Target, HPr kinase/phosphorylase from Brevundimonas (possibly a single domain): MAAVHATVAARSAPFGWGGVALIGKPGCGKSDLLLRLLDAGWRLVADDYAEIFLSAGRLYAQAPPAVAGRMEVRGLGIVPRSPLPLARLVLAVTCDQGSPERLPEPERLSLSGGSLPLIRLSPLEASAPARVAAAFDRFRSGMD

Starting nanobody: EVQLVESGGGLVQAGGSLRLSCVASGITLKDDWLAWYRQPPGNERDWVATIDGGFIDYADSVKGRFTVSRDNAKNTLYLQMNSLEPEDTATYYCWDQYDNIWGQGTLVTVSS

Co-folded model of the target and the binder:
Amino acid sequence: MAAVHATVAARSAPFGWGGVALIGKPGCGKSDLLLRLLDAGWRLVADDYAEIFLSAGRLYAQAPPAVAGRMEVRGLGIVPRSPLPLARLVLAVTCDQGSPERLPEPERLSLSGGSLPLIRLSPLEASAPARVAAAFDRFRSGMD
Amino acid sequence: EVQLVESGGGLVQAGGSLRLSCVASGITLKDDWLAWYRQPPGNERDWVATIDGGFIDYADSVKGRFTVSRDNAKNTLYLQMNSLEPEDTATYYCWDQYDNIWGQGTLVTVSS
């Protein structure tokens, strides 16, 4: 199973564990946002690369086996974490680079035979974890 | 200035082939999440293909006929389109997902 360049953190939802896929260039602040989400009670699913697959019309994420339970923390190297093995994806979040566009951004990201709501935000803003949580609550409410 | 420029579109008979190019300037496409979309006349824009490192994915309607690839030395994204059908008629756009940058589009018309 080919891995997608994405970081996945999860939060409890009525259907079990709901995941957020963080996407963006290296250095955009994804790892910093991940740390702040974990500090806010989210659980690690995958750092840097995630296996994303469709099952029964739903997208799921897990860590590639070789790196499961490991997270790179700037200044500390790779540290063990207590990961979740699997989460159902709720949305994808892209680092906001503030670029003008010729066409509107797609509302959904297509991958692995399914799609997810797509939002863009700046991961370095102090409100970024709260914005992720708000978007998560918004989009999970429409899921079974 | 950051820019994506598509080229290679044109008129082709059904069963034919075209290769689209998307050349980037002002950004490096290496390691970026890149995609092709198409907008048929009078319709909404549809996803066609994605490339992200070793991850490659296609819409069901083009799987087996289209191939996405990237040449990092030329900073160029490609879409090889084989066995073209009239339903493939559309304006084709490349998209850099990370920066949310689109090209201007290149028109592909497939006649029977």
């Amino acid at each position: 199973m080919a891995a997608v360049h994405a970081t996945v953190a999860a939060r409890s939802a009525p259907f079990g564990w709901g995941g957020v896929a963080l996407i963006g260039k290296p250095g955009c602040g994804k790892s910093d946002l991940l740390l702040r989400l974990l500090d806010a009670g989210w659980r690690l699913v995958a750092d840097d690369y995630a296996e994303i697959f469709l099952s029964a019309g739903r997208l799921y994420a897990q860590a590639p086996p070789a790196v499961a339970g490991r997270m790179e923390v700037r200044g500390l190297g790779i540290v063990p974490r207590s990961p979740l093995p699997l989460a159902r994806l709720v949305l994808a979040v892209t680092c906001d680079q503030g670029s003008p566009e010729r066409l509107p951004e797609p509302e959904r990201l297509s991958l692995s035979g399914g799609s997810l709501p797509l939002i863009r935000l700046s991961p370095l803003e102090a409100s970024a974890p709260a914005r992720v949580a708000a978007a998560f609550d918004r989009f999970r409410s429409g899921m079974d | 200035e950051v820019q994506l420029v598509e080229s290679g579109g044109g008129l082709v008979q059904a069963g034919g082939s075209l290769r689209l190019s998307c050349v980037a300037s002002g950004i490096t496409l290496k390691d970026d999440w890149l995609a092709w979309y198409r907008q048929p006349p009078g319709n909404e824009r549809d996803w066609v293909a994605t490339i992200d490192g070793g991850f490659i994915d296609y819409a069901d309607s083009v799987k087996g006929r289209f191939t996405v690839s990237r040449d990092n030395a030329k900073n160029t994204l490609y879409l090889q389109m084989n066995s073209l059908e009239p339903e493939d008629t559309a304006t084709y756009y490349c998209w850099d997902q990370y920066d949310n940058i689109w090209g201007q589009g290149t028109l592909v018309t497939v006649s029977s």

The site comprised target strands bearing V4, H5, I23, G24, Y49, T94, L109 to L111, L118 and R120, with loop residues A2, K25 and S112 alongside. Numbering runs sequentially along each chain, without an antibody scheme. Below, edited residues are the nanobody's and their contact partners are the target's. All structures and binding effects were computed, and none was measured. Each step was compared with the reference, the best design up to then.

## Step 1: D32N/L34I/Y98F

In CDR1, D32 grazed target K25 and L34 had no steady contact. Y98, in CDR3, hydrogen-bonded to target H5, packed against G24 and K25, and bonded to R120 through its backbone. Predicted affinity was essentially unchanged, and the start remained the reference. F98 lost the H5 bond but added packing on I23, while the nanobody's N100 lost its bond to target E105. The tyrosine hydroxyl appeared dispensable.

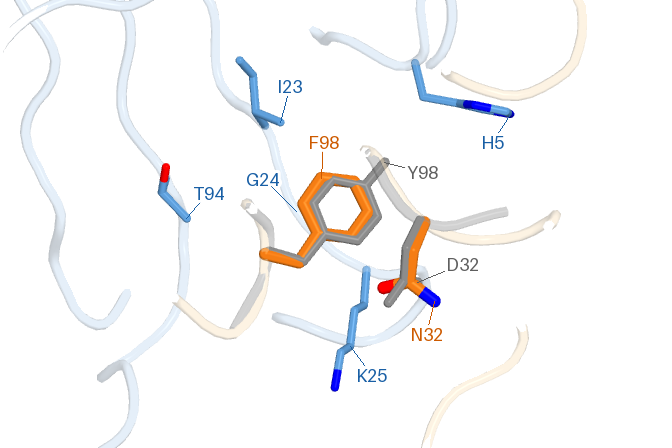
Y98F and D32N near target H5, I23, G24 and K25, with old side chains gray, new ones orange and target residues blue. Here and below, any dashes link polar atoms that lie close in one sampled model; the text follows the consensus of the predictions, so the two can differ.

## Step 2: D52S/D57L/W95L

D52 and D57, in CDR2, hydrogen-bonded to the target backbone at H5 and S112 respectively. W95, in CDR3, lay against P106 and L109. Predicted affinity was far lower, and no reliable pose emerged. Leucine's side chain cannot hydrogen-bond and covers less surface than tryptophan's, so several supports may have failed together.

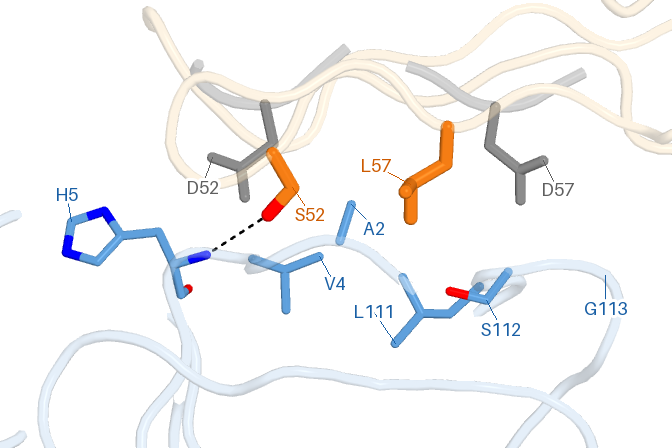
D57L and D52S near target V4, H5 and S112.

## Step 3: D32E/D57T/D99N

D32 brushed target K25, D57 bonded to the S112 backbone, and D99, in CDR3, formed a salt bridge with K25. The edits were predicted to weaken binding greatly, leaving the placement uncertain. Removing the charges at 57 and 99 plausibly undermined both polar links.

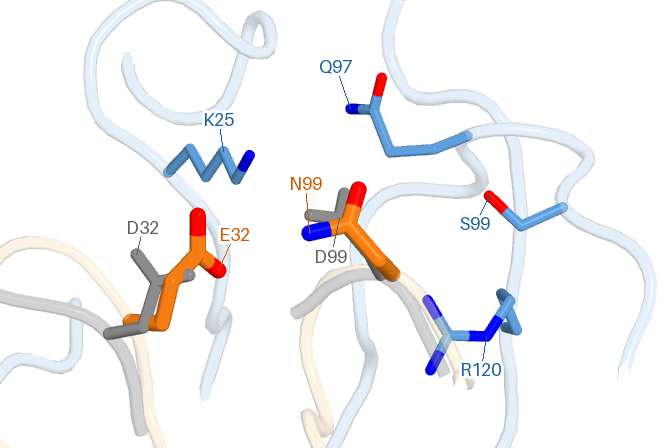
D99N and D32E near target K25 and R120, with the variant overlaid on the reference pose.

## Step 4: W95L/Y98F/N100D

W95 covered target P106 and L109, Y98 reached H5, G24, K25 and R120, and neighboring N100 hydrogen-bonded to E105. Predicted affinity fell sharply, with no dependable pose. Since Y98F had been tolerated, the likelier causes were the smaller side chain at 95 or a new negative charge facing acidic E105.

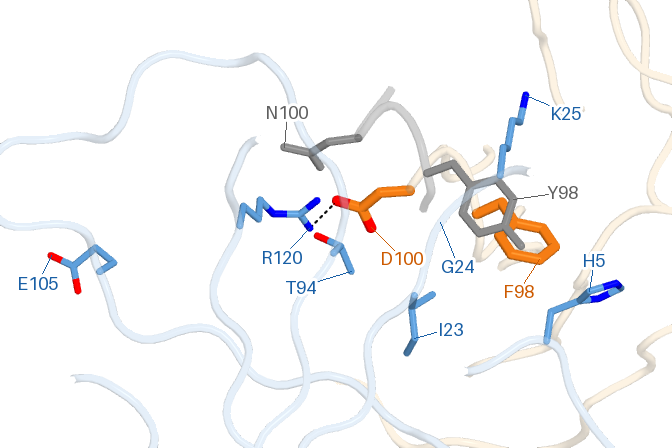
Y98F and N100D near target H5, K25, E105 and R120.

## Step 5: D32E/T50S/F55M

D32 and CDR2's T50 made only glancing contact with target K25 and S110 respectively, while F55, also in CDR2, packed on V4. This combination was predicted to weaken binding severely and could not be placed reliably. Flexible methionine may cover valine less well than a flat ring, though D32E had also featured in step 3.

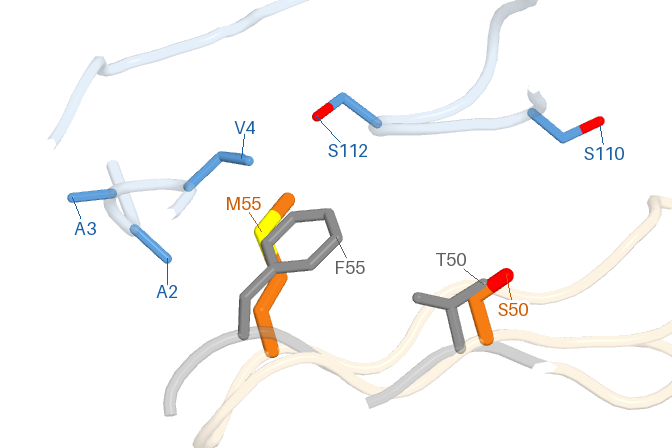
F55M and T50S near target V4, S110 and S112.

## Step 6: D32N/F55L/Y98R

D32 sat at the edge of target K25, F55 rested on V4, and Y98 lay over G24 and K25. Predicted affinity was much lower, and the pose was unresolved. Two aromatic rings were gone, and arginine at 98 would bring positive charge toward target K25 and R120.

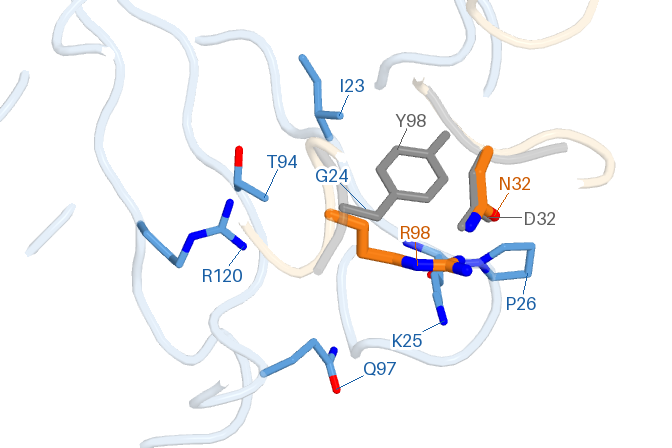
Y98R and D32N near target G24, K25 and R120, superimposed on the reference pose.

## Step 7: F55I/D99E

F55 touched target V4, and D99 paired with K25. A large drop in predicted affinity followed. Yet I55 packed on A2, A3 and V4, and E99 kept the salt bridge, so the contacts did not explain the loss.

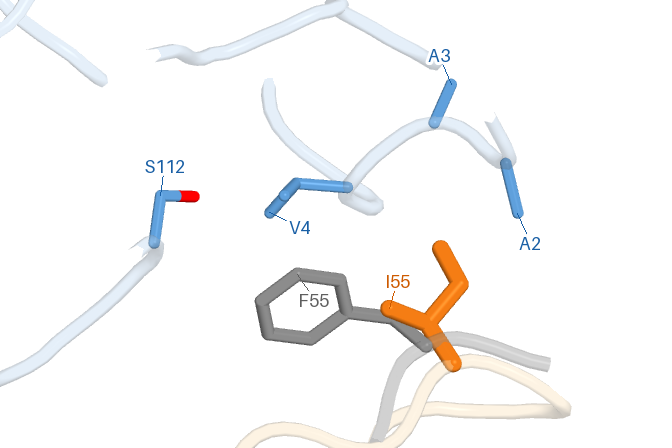
F55I beside target A2, A3 and V4.

## Step 8: D52F/D99S

D52 bonded to the backbone of target H5, and D99 bridged to K25. The pair was predicted to weaken binding substantially, and no trustworthy complex formed. Phenylalanine lacks a hydrogen-bonding side chain and serine lacks a charge, so either edit could have been responsible.

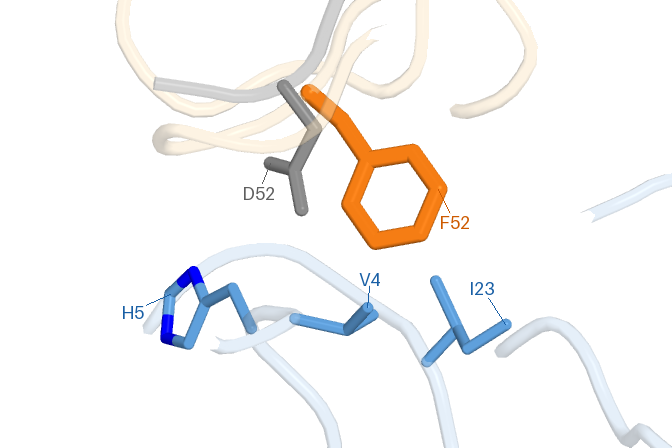
D52F beside target V4, H5 and I23.

## Step 9: G53D/Q97L/Y98F

G53, in CDR2, had no steady contact. Q97, in CDR3, packed on and hydrogen-bonded to target T94, with its backbone bonding to R120. Y98 still reached H5, G24, K25 and R120. Predicted affinity was higher, and this design became the reference.

D53 gained a hydrogen bond to target Y49. L97 gave up the T94 hydrogen bond but packed on T94 and L109, F98 again reached I23, and both kept their backbone bonds to R120. Because Y98F had been part of a neutral set, the gain probably came from the new polar link, leucine's fit against a nonpolar strand residue, or both.

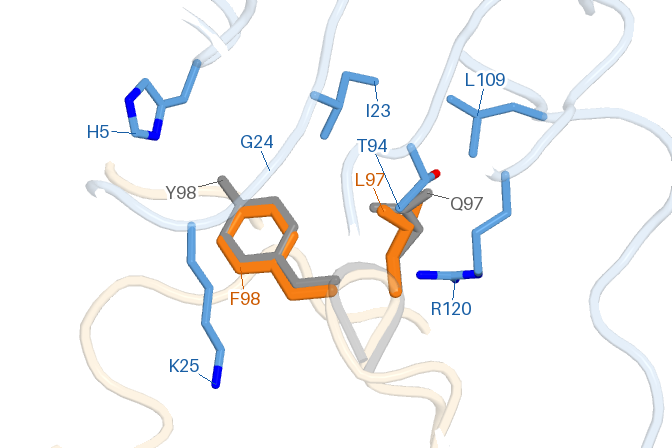
Y98F and Q97L near target I23, T94, L109 and R120.

## Step 10: D57N/F98S/D99N

D57 held the backbone of target S112, F98 covered I23, G24 and K25, and D99 paired with K25. Predicted affinity dropped steeply, with no credible pose. Serine could hardly fill the ring's place, and two charged hydrogen-bond acceptors had become neutral.

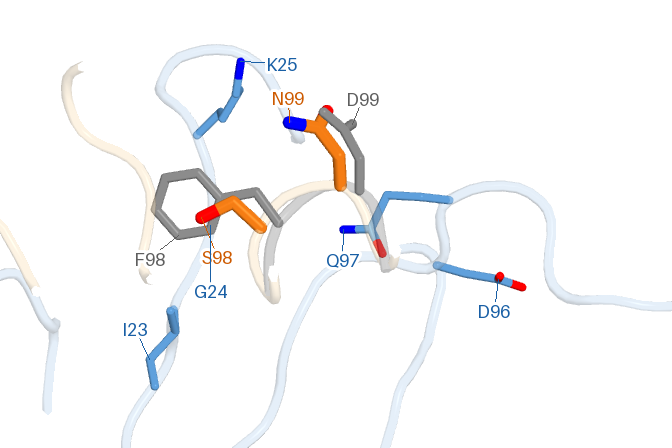
F98S and D99N near target I23, G24 and K25.

## Step 11: D52I/D57K

D52 now packed on target H5 as well as bonding to its backbone, and D57 bonded to S112. These edits were predicted to weaken binding greatly, and the placement was doubtful. Neither new side chain accepts hydrogen bonds, which may have cost both backbone links.

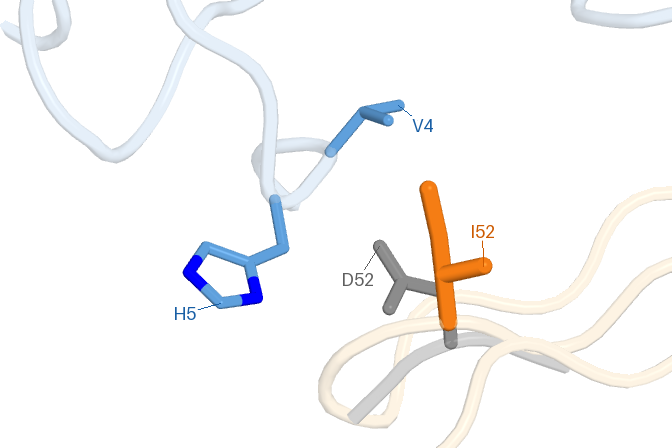
D52I near target V4 and H5, laid over the reference pose.

## Step 12: T50I/W95R

T50 skimmed target S110, and W95 packed on P106. Predicted affinity was lower. I50 made only faint contact, while R95 formed a salt bridge with target E107 but sat close to positively charged R120. The pose shifted, adding some contacts but breaking the D53 bond to target Y49 and L97's packing on T94. Repulsion and the missing ring may have outweighed the bridge.

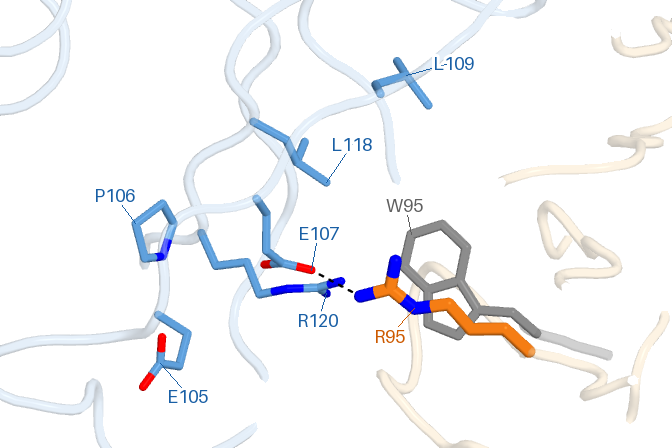
W95R among target P106, E107, L109 and R120.

## Step 13: D32N/D52W

D32 lightly touched target K25, and D52 engaged H5 through packing and a backbone hydrogen bond. The edits were predicted to strengthen binding, giving a new reference.

N32 remained peripheral, and W52 kept both interactions with H5. In a shifted pose, D53 also bonded to and packed on target H5, and N100 bonded to R120. The nanobody's Y37 and W95 left P106, and F98 lost its backbone bond to R120. D52W was the likelier contributor, though it was not tested alone. Tryptophan combines a broad ring with a hydrogen-bond donor, which serine, phenylalanine and isoleucine do not.

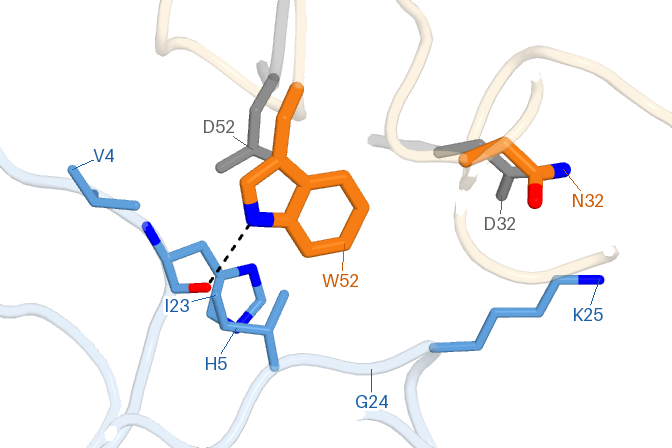
D52W and D32N near target H5, G24 and K25.

## Step 14: F55P/D57N/L97F

F55 lay on target V4, D57 bonded to the S112 backbone, and L97's backbone bonded to R120. Predicted affinity was far lower, with no convincing pose. Proline may have distorted CDR2, the neutral amide may have loosened the S112 link, or phenylalanine may have crowded position 97.

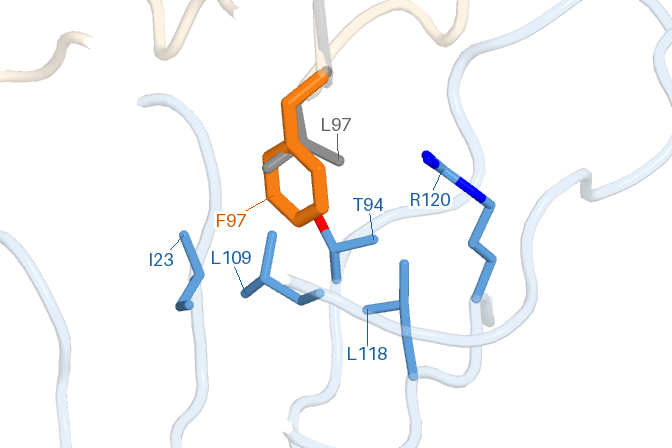
L97F near target T94, L109, L118 and R120.

## Step 15: L34I/F55W

L34 had no lasting target contact, and F55 packed on V4. Predicted affinity rose, and the variant took over as the reference.

I34 stayed out of contact, while W55 spanned target A2, V4 and L111, and W52 added packing on G24. The larger ring probably covered this nonpolar patch more fully, although an indirect effect of L34I could not be excluded. D99 lost its salt bridge to target K25, so that bridge was not essential here.

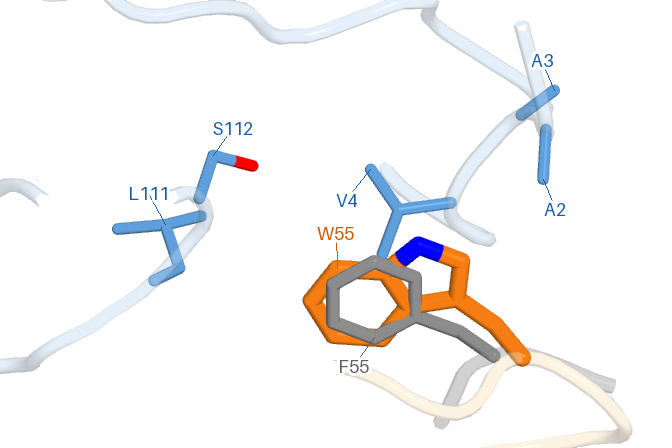
F55W against target A2, V4 and L111.

## Step 16: D57Y/F98Q

D57 bonded to the backbone of target S112, and F98 packed across I23, G24 and K25. The pair was predicted to weaken binding severely, and no pose was well supported. Tyrosine may be too bulky for aspartate's place, and polar glutamine would be a poor substitute for the ring at 98.

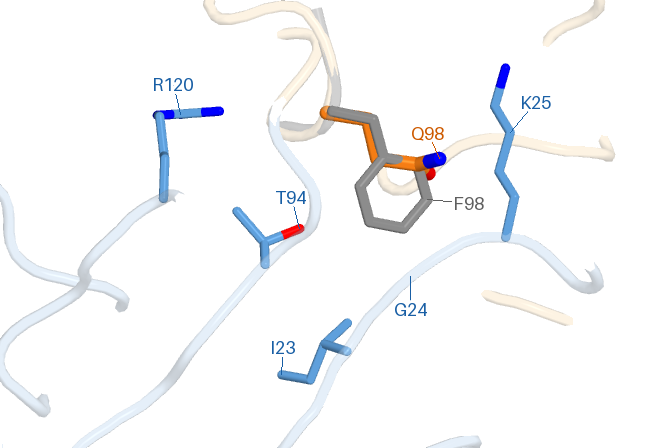
F98Q near target I23, G24 and K25, overlaid on the reference pose.

## Step 17: W33L/T50R/W55K

W33, in CDR1, packed on target I23, L109 and L111. T50 grazed S110, and W55 covered A2, V4 and L111. Predicted affinity went down. L33 retained only L109, R50 packed on L111 and bonded to the S110 backbone, and K55 bonded to S112. The pose shifted, bringing the nanobody framework against target L103, P104 and P106 while W52 lost H5 and G24. The new contacts apparently did not repay the lost aromatic packing.

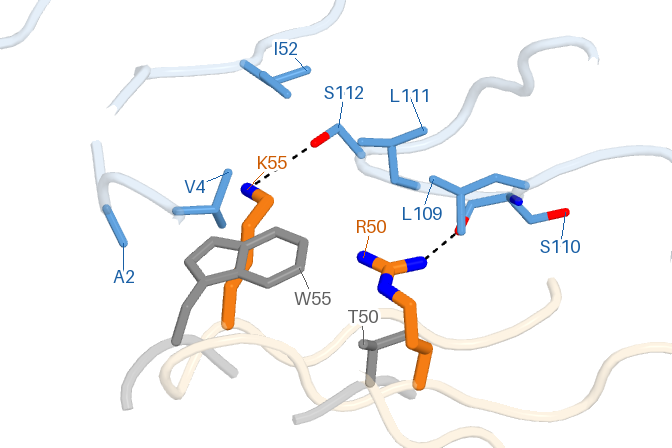
W55K and T50R near target V4, S110, L111 and S112.

## Step 18: D53S/W95R

D53 hydrogen-bonded to target H5 and Y49, and W95 packed on L109. Predicted affinity was much lower. S53 still packed on H5 but lost both hydrogen bonds, and R95 again paired with target E107 uncomfortably near R120. W33 lost L111, while F98 regained its R120 bond and D99 its K25 bridge. The missing bonds at 53 probably compounded the difficulty with arginine at 95.

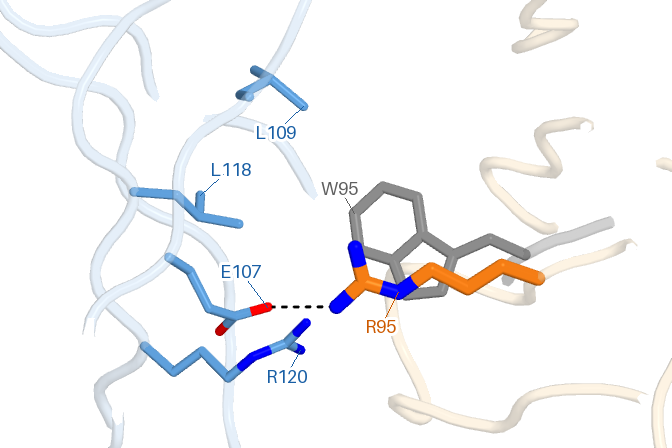
W95R near target E107, L109 and R120.

## The final design

The best design was that of step 15, carrying D32N/L34I/D52W/G53D/F55W/Q97L/Y98F. Its predicted affinity was far higher than the start's, and its interface was modelled with confidence.

Final nanobody: EVQLVESGGGLVQAGGSLRLSCVASGITLKDNWIAWYRQPPGNERDWVATIWDGWIDYADSVKGRFTVSRDNAKNTLYLQMNSLEPEDTATYYCWDLFDNIWGQGTLVTVSS

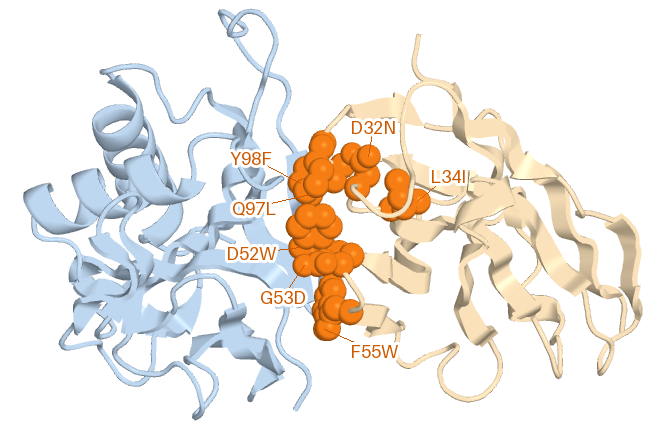
The final complex, with the target pale blue, the nanobody pale orange and side chains that differ from the start as orange spheres.

The predictions favored broad aromatic cover of the target's strands and adjoining loops: W33 on I23, L109 and L111; W52 on H5 and G24; W55 on A2, V4 and L111; W95 on L109; and F98 on I23, G24 and K25. Aliphatic L97 suited target L109 and L118, and framework W47 rested on S110. Polar links completed the interface, from W52 to the target's H5 backbone, D53 to H5 and Y49, D57 to the S112 backbone, and N100 and the L97 backbone to R120.

Since edits always came in groups, the cautions are inferences. The predictions argued against replacing the rings at 33, 55, 95 and 98 with nonaromatic side chains, or placing arginine near target R120, even for a salt bridge. They also favored keeping aspartate at 53, 57 and 99, although the final D99 had no steady contact. Above all, they favored tryptophan-rich packing held in place by hydrogen bonds to the target's backbone and polar side chains.